# Fitting a Helical Minibinder to FlgC

The starting design was a 70-residue minibinder with two helices joined by a loop, laid against the flagellar basal-body rod protein FlgC from Alphaproteobacteria.

Target sequence: MSGPIPDVTTIIGSGLLAERERMGLIASNIANADSVTVPGAQPYRAREPVFAAEPALNGSAADRVVVAGVVESAAPPKMTYDPGNPRADARGYVQGSNVDPAQQMTDLISATQNYAADIAVLDQSNKLDQAMLRSFIA

Starting binder: SKMSENFKKAREFLLKEQKEIQELQEKLVEVFEEDEEGDGEISDEAIDIAKELLQRVDKTFWKFIEILQE

The predicted pose of the binder on its target:
């Protein structure tokens, strides 16, 4: 998901926006990690961003990083034996998500480290190019 | 100019908030490493910190955008 105003990515750097979008997917995965599949429905599957580089807008600035799409993990959903559960199948199994919470924590740590690096780049860019700042509002 | 002043304010806000985000991240790393050394189960504490961290980043990002547009 891109930001609410297209010109913002020119000023704040696409990396910061992309990591914020990545963290949105991590949040969704964590929120749904313990979901139980309703009979006849599809289980929740972990979602991961696909990053792409796009050329920087009219300048010598580095390429933009964007979230180009979202893919679902192919890992099998968790199956828990719970025959008393109203959502259990004929064998007595309840189907959960395929979210791996440890992987989500690792990804979150990585994403916040990248987010911090992007903020540092933004700080340096502001000090170097007043013309870039003007393009945001004009 | 107004635009230059808004960017300065937004950048200062981001830098201040990043210190808080870093503290949460460091706490998450500590708890997550303890969980991995134990039984390998992700604790409720680690999940709570992760949720707080994610909420803080999201709120910080939208406030940053708001300041830029004042």
């Amino acid at each position: 998901m891109s930001g609410p105003i297209p010109d913002v990515t020119t000023i704040i750097g696409s990396g910061l926006l992309a990591e914020r979008e990545r963290m949105g997917l991590i949040a969704s995965n964590i929120a749904n990690a313990d979901s139980v599949t309703v009979p006849g429905a599809q289980p929740y599957r972990a979602r991961e961003p696909v990053f792409a580089a796009e050329p920087a807008l009219n300048g010598s600035a580095a390429d933009r990083v964007v979230v180009a799409g979202v893919v679902e993990s192919a890992a099998p959903p968790k199956m828990t034996y719970d025959p008393g559960n109203p959502r259990a199948d004929a064998r007595g199994y309840v189907q959960g998500s395929n979210v791996d919470p440890a992987q989500q924590m690792t990804d979150l740590i990585s994403a916040t480290q990248n987010y911090a690096a992007d903020i540092a780049v933004l700080d340096q860019s502001n000090k170097l190019d007043q013309a870039m700042l003007r393009s945001f509002i004009a | 100019s107004k635009m230059s002043e808004n960017f300065k304010k937004a950048r200062e806000f981001l830098l201040k908030e990043q210190k808080e985000i870093q503290e949460l991240q460091e706490k998450l790393v500590e708890v997550f490493e303890e969980d991995e050394e134990g039984d390998g189960e992700i604790s409720d504490e680690a999940i709570d910190i992760a949720k707080e961290l994610l909420q803080r980043v999201d709120k910080t990002f939208w406030k940053f955008i708001e300041i830029l547009q004042e």

The binder's first helix ran along target residues from A102 to I137. Its second covered target M23, L108 and Y115, among others. The interface was largely hydrophobic, with salt bridges from binder R11 to target D123 and from binder D58 to target R20.

All structures, and all verdicts on whether binding rose, fell or held, came from computation rather than measurement. Each candidate carried mutations in the binder and was compared with the working design, the best one up to that point.

## The middle of the two helices

The first candidate combined Q18M and L53F, and its predicted affinity fell sharply. Binder Q18 had rested on target A116 and I119, and binder L53 on target L108 and T112. The mutant could not be placed reliably on the target, so its contacts could not show which mutation was responsible.

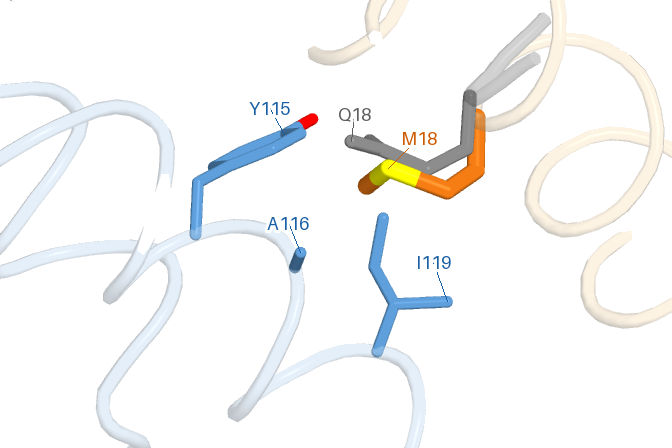
Q18M beside target Y115, A116 and I119, with the old side chain gray, the new one orange and target residues blue. The close-ups each come from a single predicted structure, whose polar contacts are dashed; a bond that most other predictions lack is treated as absent in the text.

With K8E and F61H, the binder was predicted to hold more tightly. Binder F61 had touched target I12, L17 and R20, whereas histidine kept only R20. Neither residue at position 8 made a lasting contact, but binder Q18 gained a hydrogen bond to the target A116 backbone. A smaller, more polar ring may suit the surroundings of R20, although neither mutation was tested alone. This became the working design.

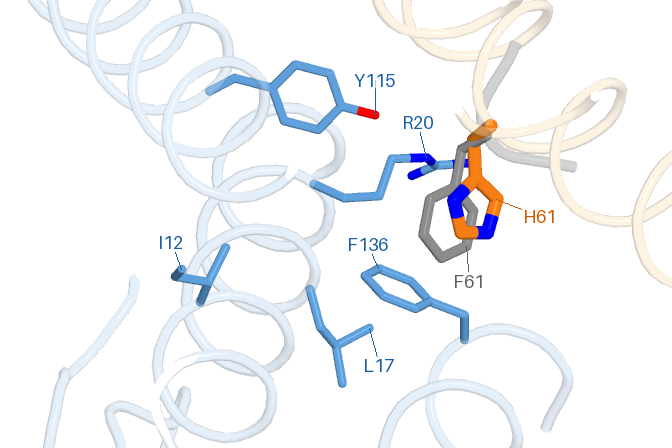
F61H with target I12, L17, R20, Y115 and F136.

Once Q25R and L53V were made, the modelled interaction remained about as strong. Arginine kept binder Q25's contact with target T112 and added a hydrogen bond to target Q113. Valine reached target L108 and T112 as leucine had. The extra bond brought no evident net benefit, and the pair was not kept.

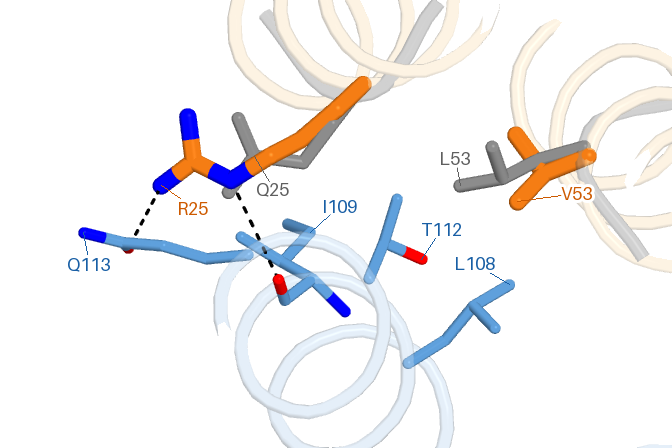
Q25R and L53V with target L108, I109, T112 and Q113.

Q18N alone favored binding in the prediction and was carried forward. Like glutamine, asparagine lay against target A116 and I119 and hydrogen-bonded to the A116 backbone. The contacts therefore did not explain the gain, though a shorter amide might make the same bond with less loss of flexibility.

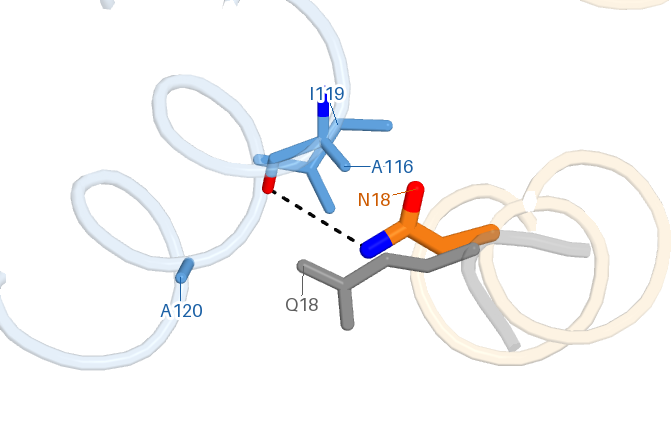
Q18N with target A116, I119 and A120.

Swapping in V29T left computed binding essentially unchanged. Valine had leaned on target I109, which the similarly shaped but more polar threonine only grazed. Binder Q25 picked up contact with I109, perhaps compensating, while binder I21 lost target Y115. The working design stayed as it was.

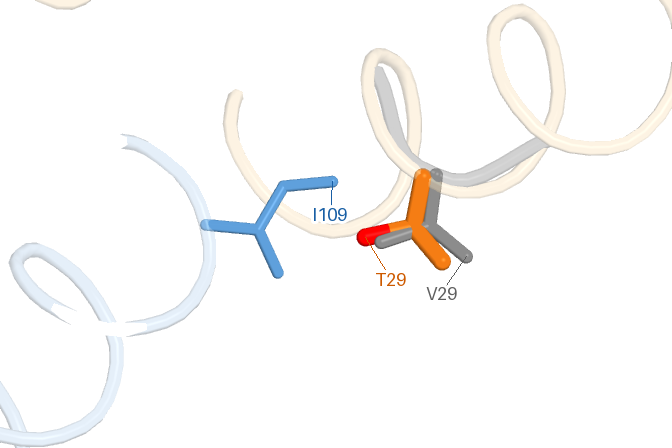
V29T beside target I109.

## Around target R20 and the ends of the interface

For V57Y with W62D, predicted affinity dropped steeply. Tyrosine kept valine's contacts with target M23 and Y115, and also reached target R20, hydrogen-bonding to its backbone. Aspartate formed a salt bridge with R20, which tryptophan had only brushed. These added contacts did not account for the loss. One possibility was that tyrosine crowded a space suited to valine.

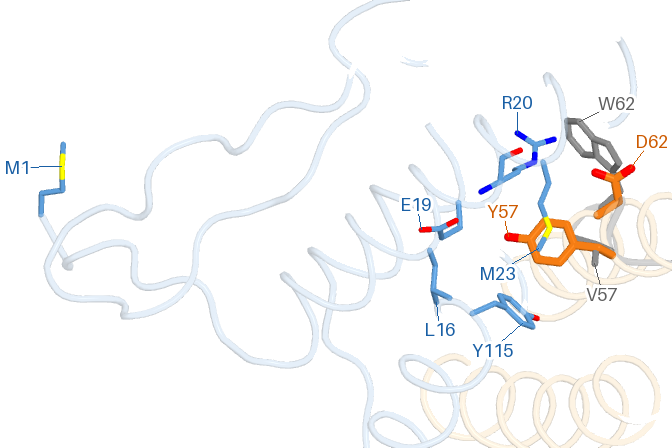
V57Y and W62D with target L16, E19, R20, M23 and Y115.

The candidate carrying E8K and D58S was predicted to bind more loosely. In the current model, binder E8 hydrogen-bonded to target N126, and lysine gave up that bond. Serine, short and uncharged, could not replace binder D58's salt bridge to target R20. Either loss could have contributed.

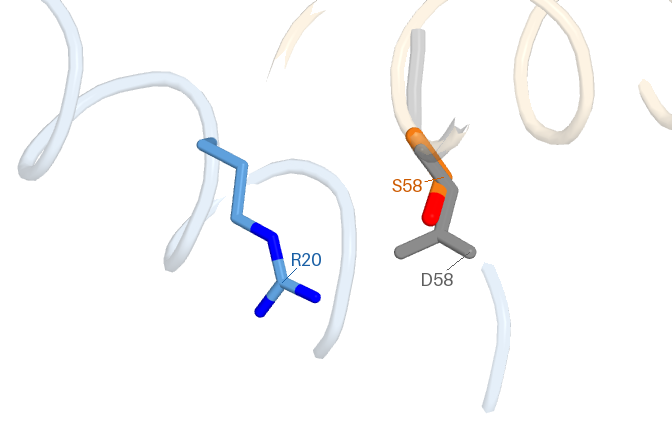
D58S beside target R20.

Once E8K, F32H, A46S and D58M were combined, the computed interaction was severely undermined, and no dependable bound structure emerged. The mutations removed the partners of target N126 and R20 again. They also put polar groups at binder F32, which had covered target A102, M105 and I109, and at binder A46, on the fringe of M105. Their separate effects could not be resolved.

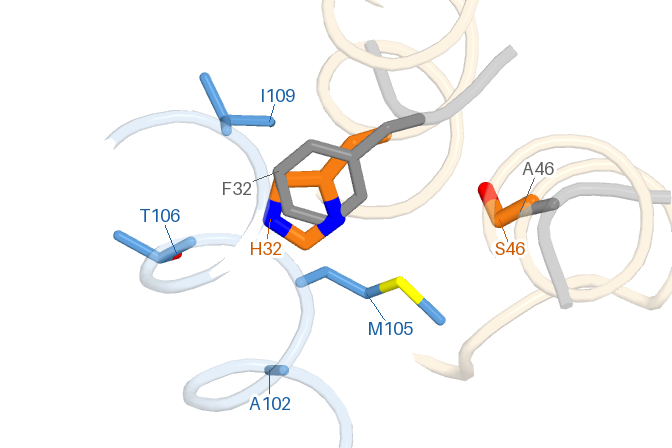
F32H and A46S with target A102, M105, T106 and I109.

D58I by itself strongly disfavored predicted binding. The salt bridge to target R20 vanished, and isoleucine found no stable partner. Elsewhere, binder L54 gained target I26 and binder H61 gained target L16, while binder I42 lost target M105. This single mutation suggested that an acidic partner for R20 mattered greatly.

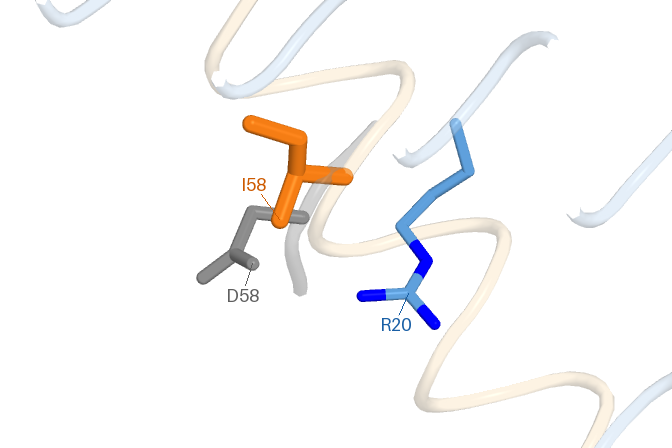
D58I beside target R20.

## Along the first helix

Swapping in E8M, L15F, I21V and F32Y gave a much weaker predicted binder, with no trustworthy placement on the target. The original residues had met target N126, D123, Y115 and the A102/M105/I109 patch, respectively. A second polar replacement for binder F32 had thus accompanied a large loss, though again among other mutations.

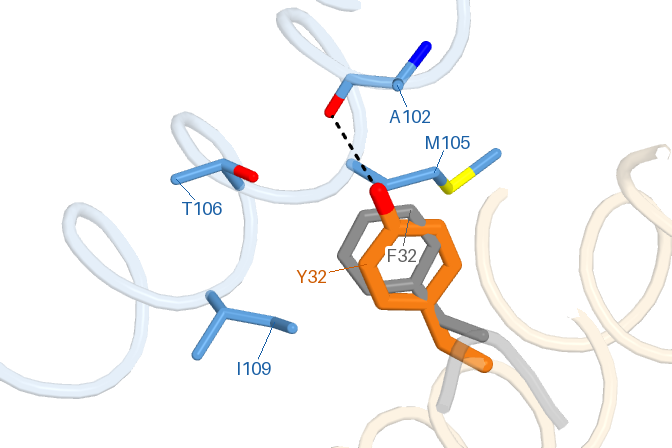
F32Y with target A102, M105, T106 and I109.

With R11K, L15V, V29T and W62D, predicted affinity rose, and all four entered the working design. Lysine traded arginine's salt bridge to target D123 for packing against target L122 and D123 and a hydrogen bond to the target S125 backbone. Binder V15 still touched D123, and binder M3 settled against target L128, D129 and Q130. Threonine again only grazed target I109, and binder I21 lost target Y115. Binder D62 joined D58 in pairing with target R20.

No single mutation could be credited. However, the presence of W62D here made V57Y the likelier cause of the earlier loss.

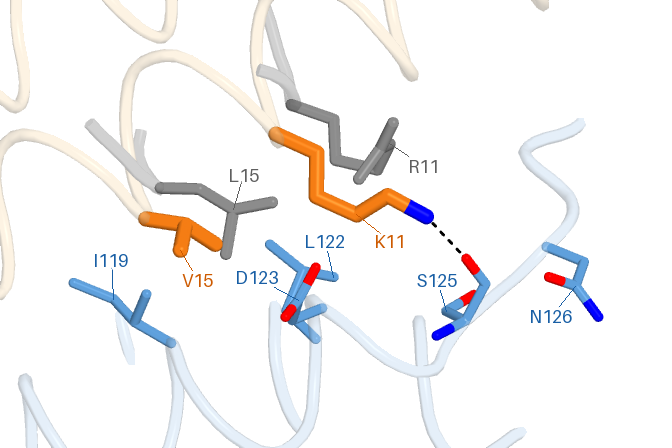
R11K and L15V with target I119, L122, D123, S125 and N126.

E8Q with D58T was predicted to be on par with the working design and was set aside. Both glutamate and glutamine merely skimmed target S125 and N126. Threonine lost the salt bridge to target R20, while binder K11 gained a hydrogen bond to the target D123 backbone. Unlike the earlier replacements of D58, this one came with D62 present, which plausibly kept R20 paired.

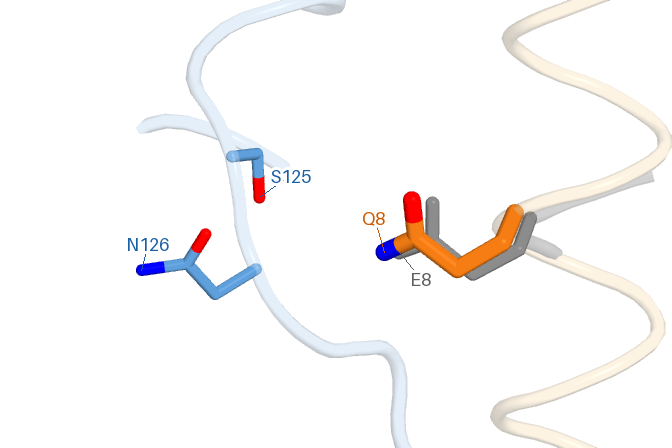
E8Q beside target S125 and N126.

## Hydrophobic packing and the rim

Once L53F and F64M were made, modelled binding weakened greatly. Phenylalanine at 53 kept target T112 but exchanged target L108 for M23. Methionine at 64 kept target F136 but lost target L122, and binder M3 left its patch. Both candidates containing L53F had fared badly, hinting that the ring was too bulky, although it was never tested alone.

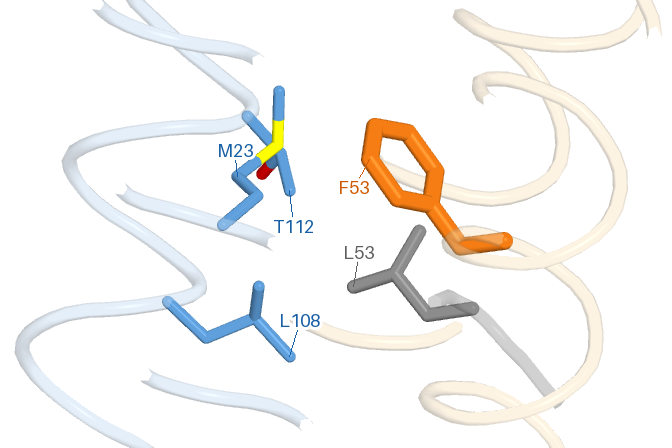
L53F with target M23, L108 and T112.

M3A with R56F had a neutral influence on predicted binding and was not adopted. Alanine surrendered methionine's contacts with target D129 and Q130 and scarcely reached target L128. Position 56 stayed clear of the target with either side chain. The packing of binder M3 therefore appeared dispensable.

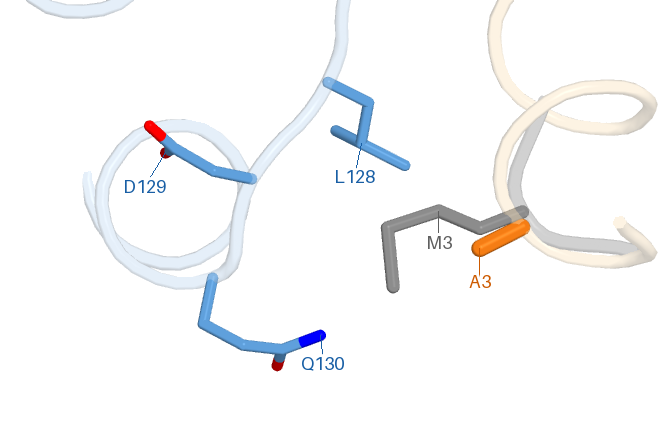
M3A with target L128, D129 and Q130.

Swapping in E36F produced a binder of about the same predicted strength, so the glutamate was retained. It had only just reached target A102, and phenylalanine made no persistent contact. A hydrophobic ring presumably offered little without a surface to lie against.

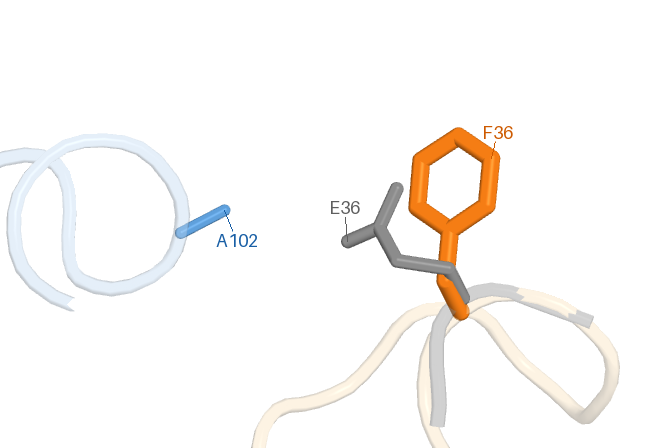
E36F near target A102.

For Q22I, A50F, L68W and Q69H together, predicted affinity went down. Isoleucine kept glutamine's contact with target A116, and phenylalanine extended alanine's contact with target M105 to I26, I30 and L108. However, tryptophan lost leucine's hold on target L133 and F136, histidine lost target I137, and binder M3 again left its patch. Losses at this end may have outweighed the added packing.

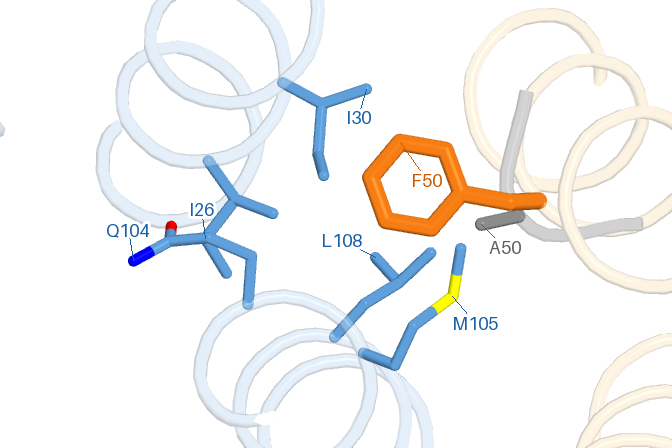
A50F with target I26, I30, Q104, M105 and L108.

## The resulting complex

The best design carried K8E, R11K, L15V, Q18N, V29T, F61H and W62D. It was predicted to bind far better than the starting design, with a confidently modelled interface.

Final binder: SKMSENFEKAKEFLVKENKEIQELQEKLTEVFEEDEEGDGEISDEAIDIAKELLQRVDKTHDKFIEILQE

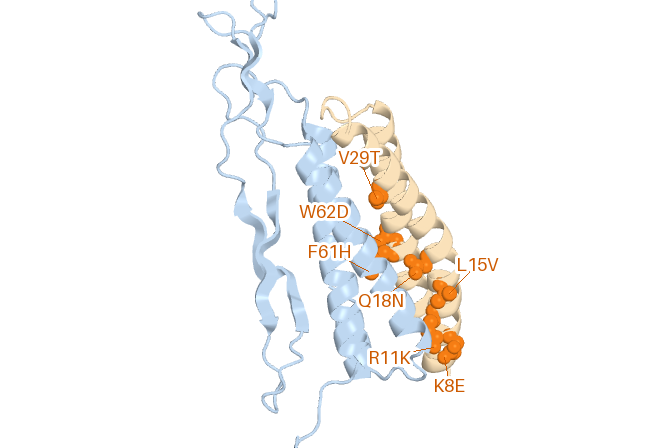
The final complex, with the target pale blue, the binder pale orange and side chains that differ from the start as orange spheres.

## What FlgC asks of a binder

The predictions favored an acidic partner for target R20, supplied by binder D58 and D62, with H61 alongside. Asparagine was preferred at binder position 18, where it bonded to the target A116 backbone. Binder K11 and V15 suited the region around target D123, though their support came only as part of a group.

Hydrophobic residues carried much of the remaining interface. Binder L28, F32 and I42 covered the surface around target M105. Binder L53, L54 and V57 supplied aliphatic packing across target M23, L108 and Y115, and binder F64 and L68 met target F136. Binder positions 3, 29, 36 and 56 appeared tolerant.

The predictions argued most directly against leaving target R20 without an acidic partner. On evidence from combined mutations, they also disfavored aromatic rings at binder positions 53 and 57, polar replacements for F32, and changes that pulled the binder's C-terminal end off the target.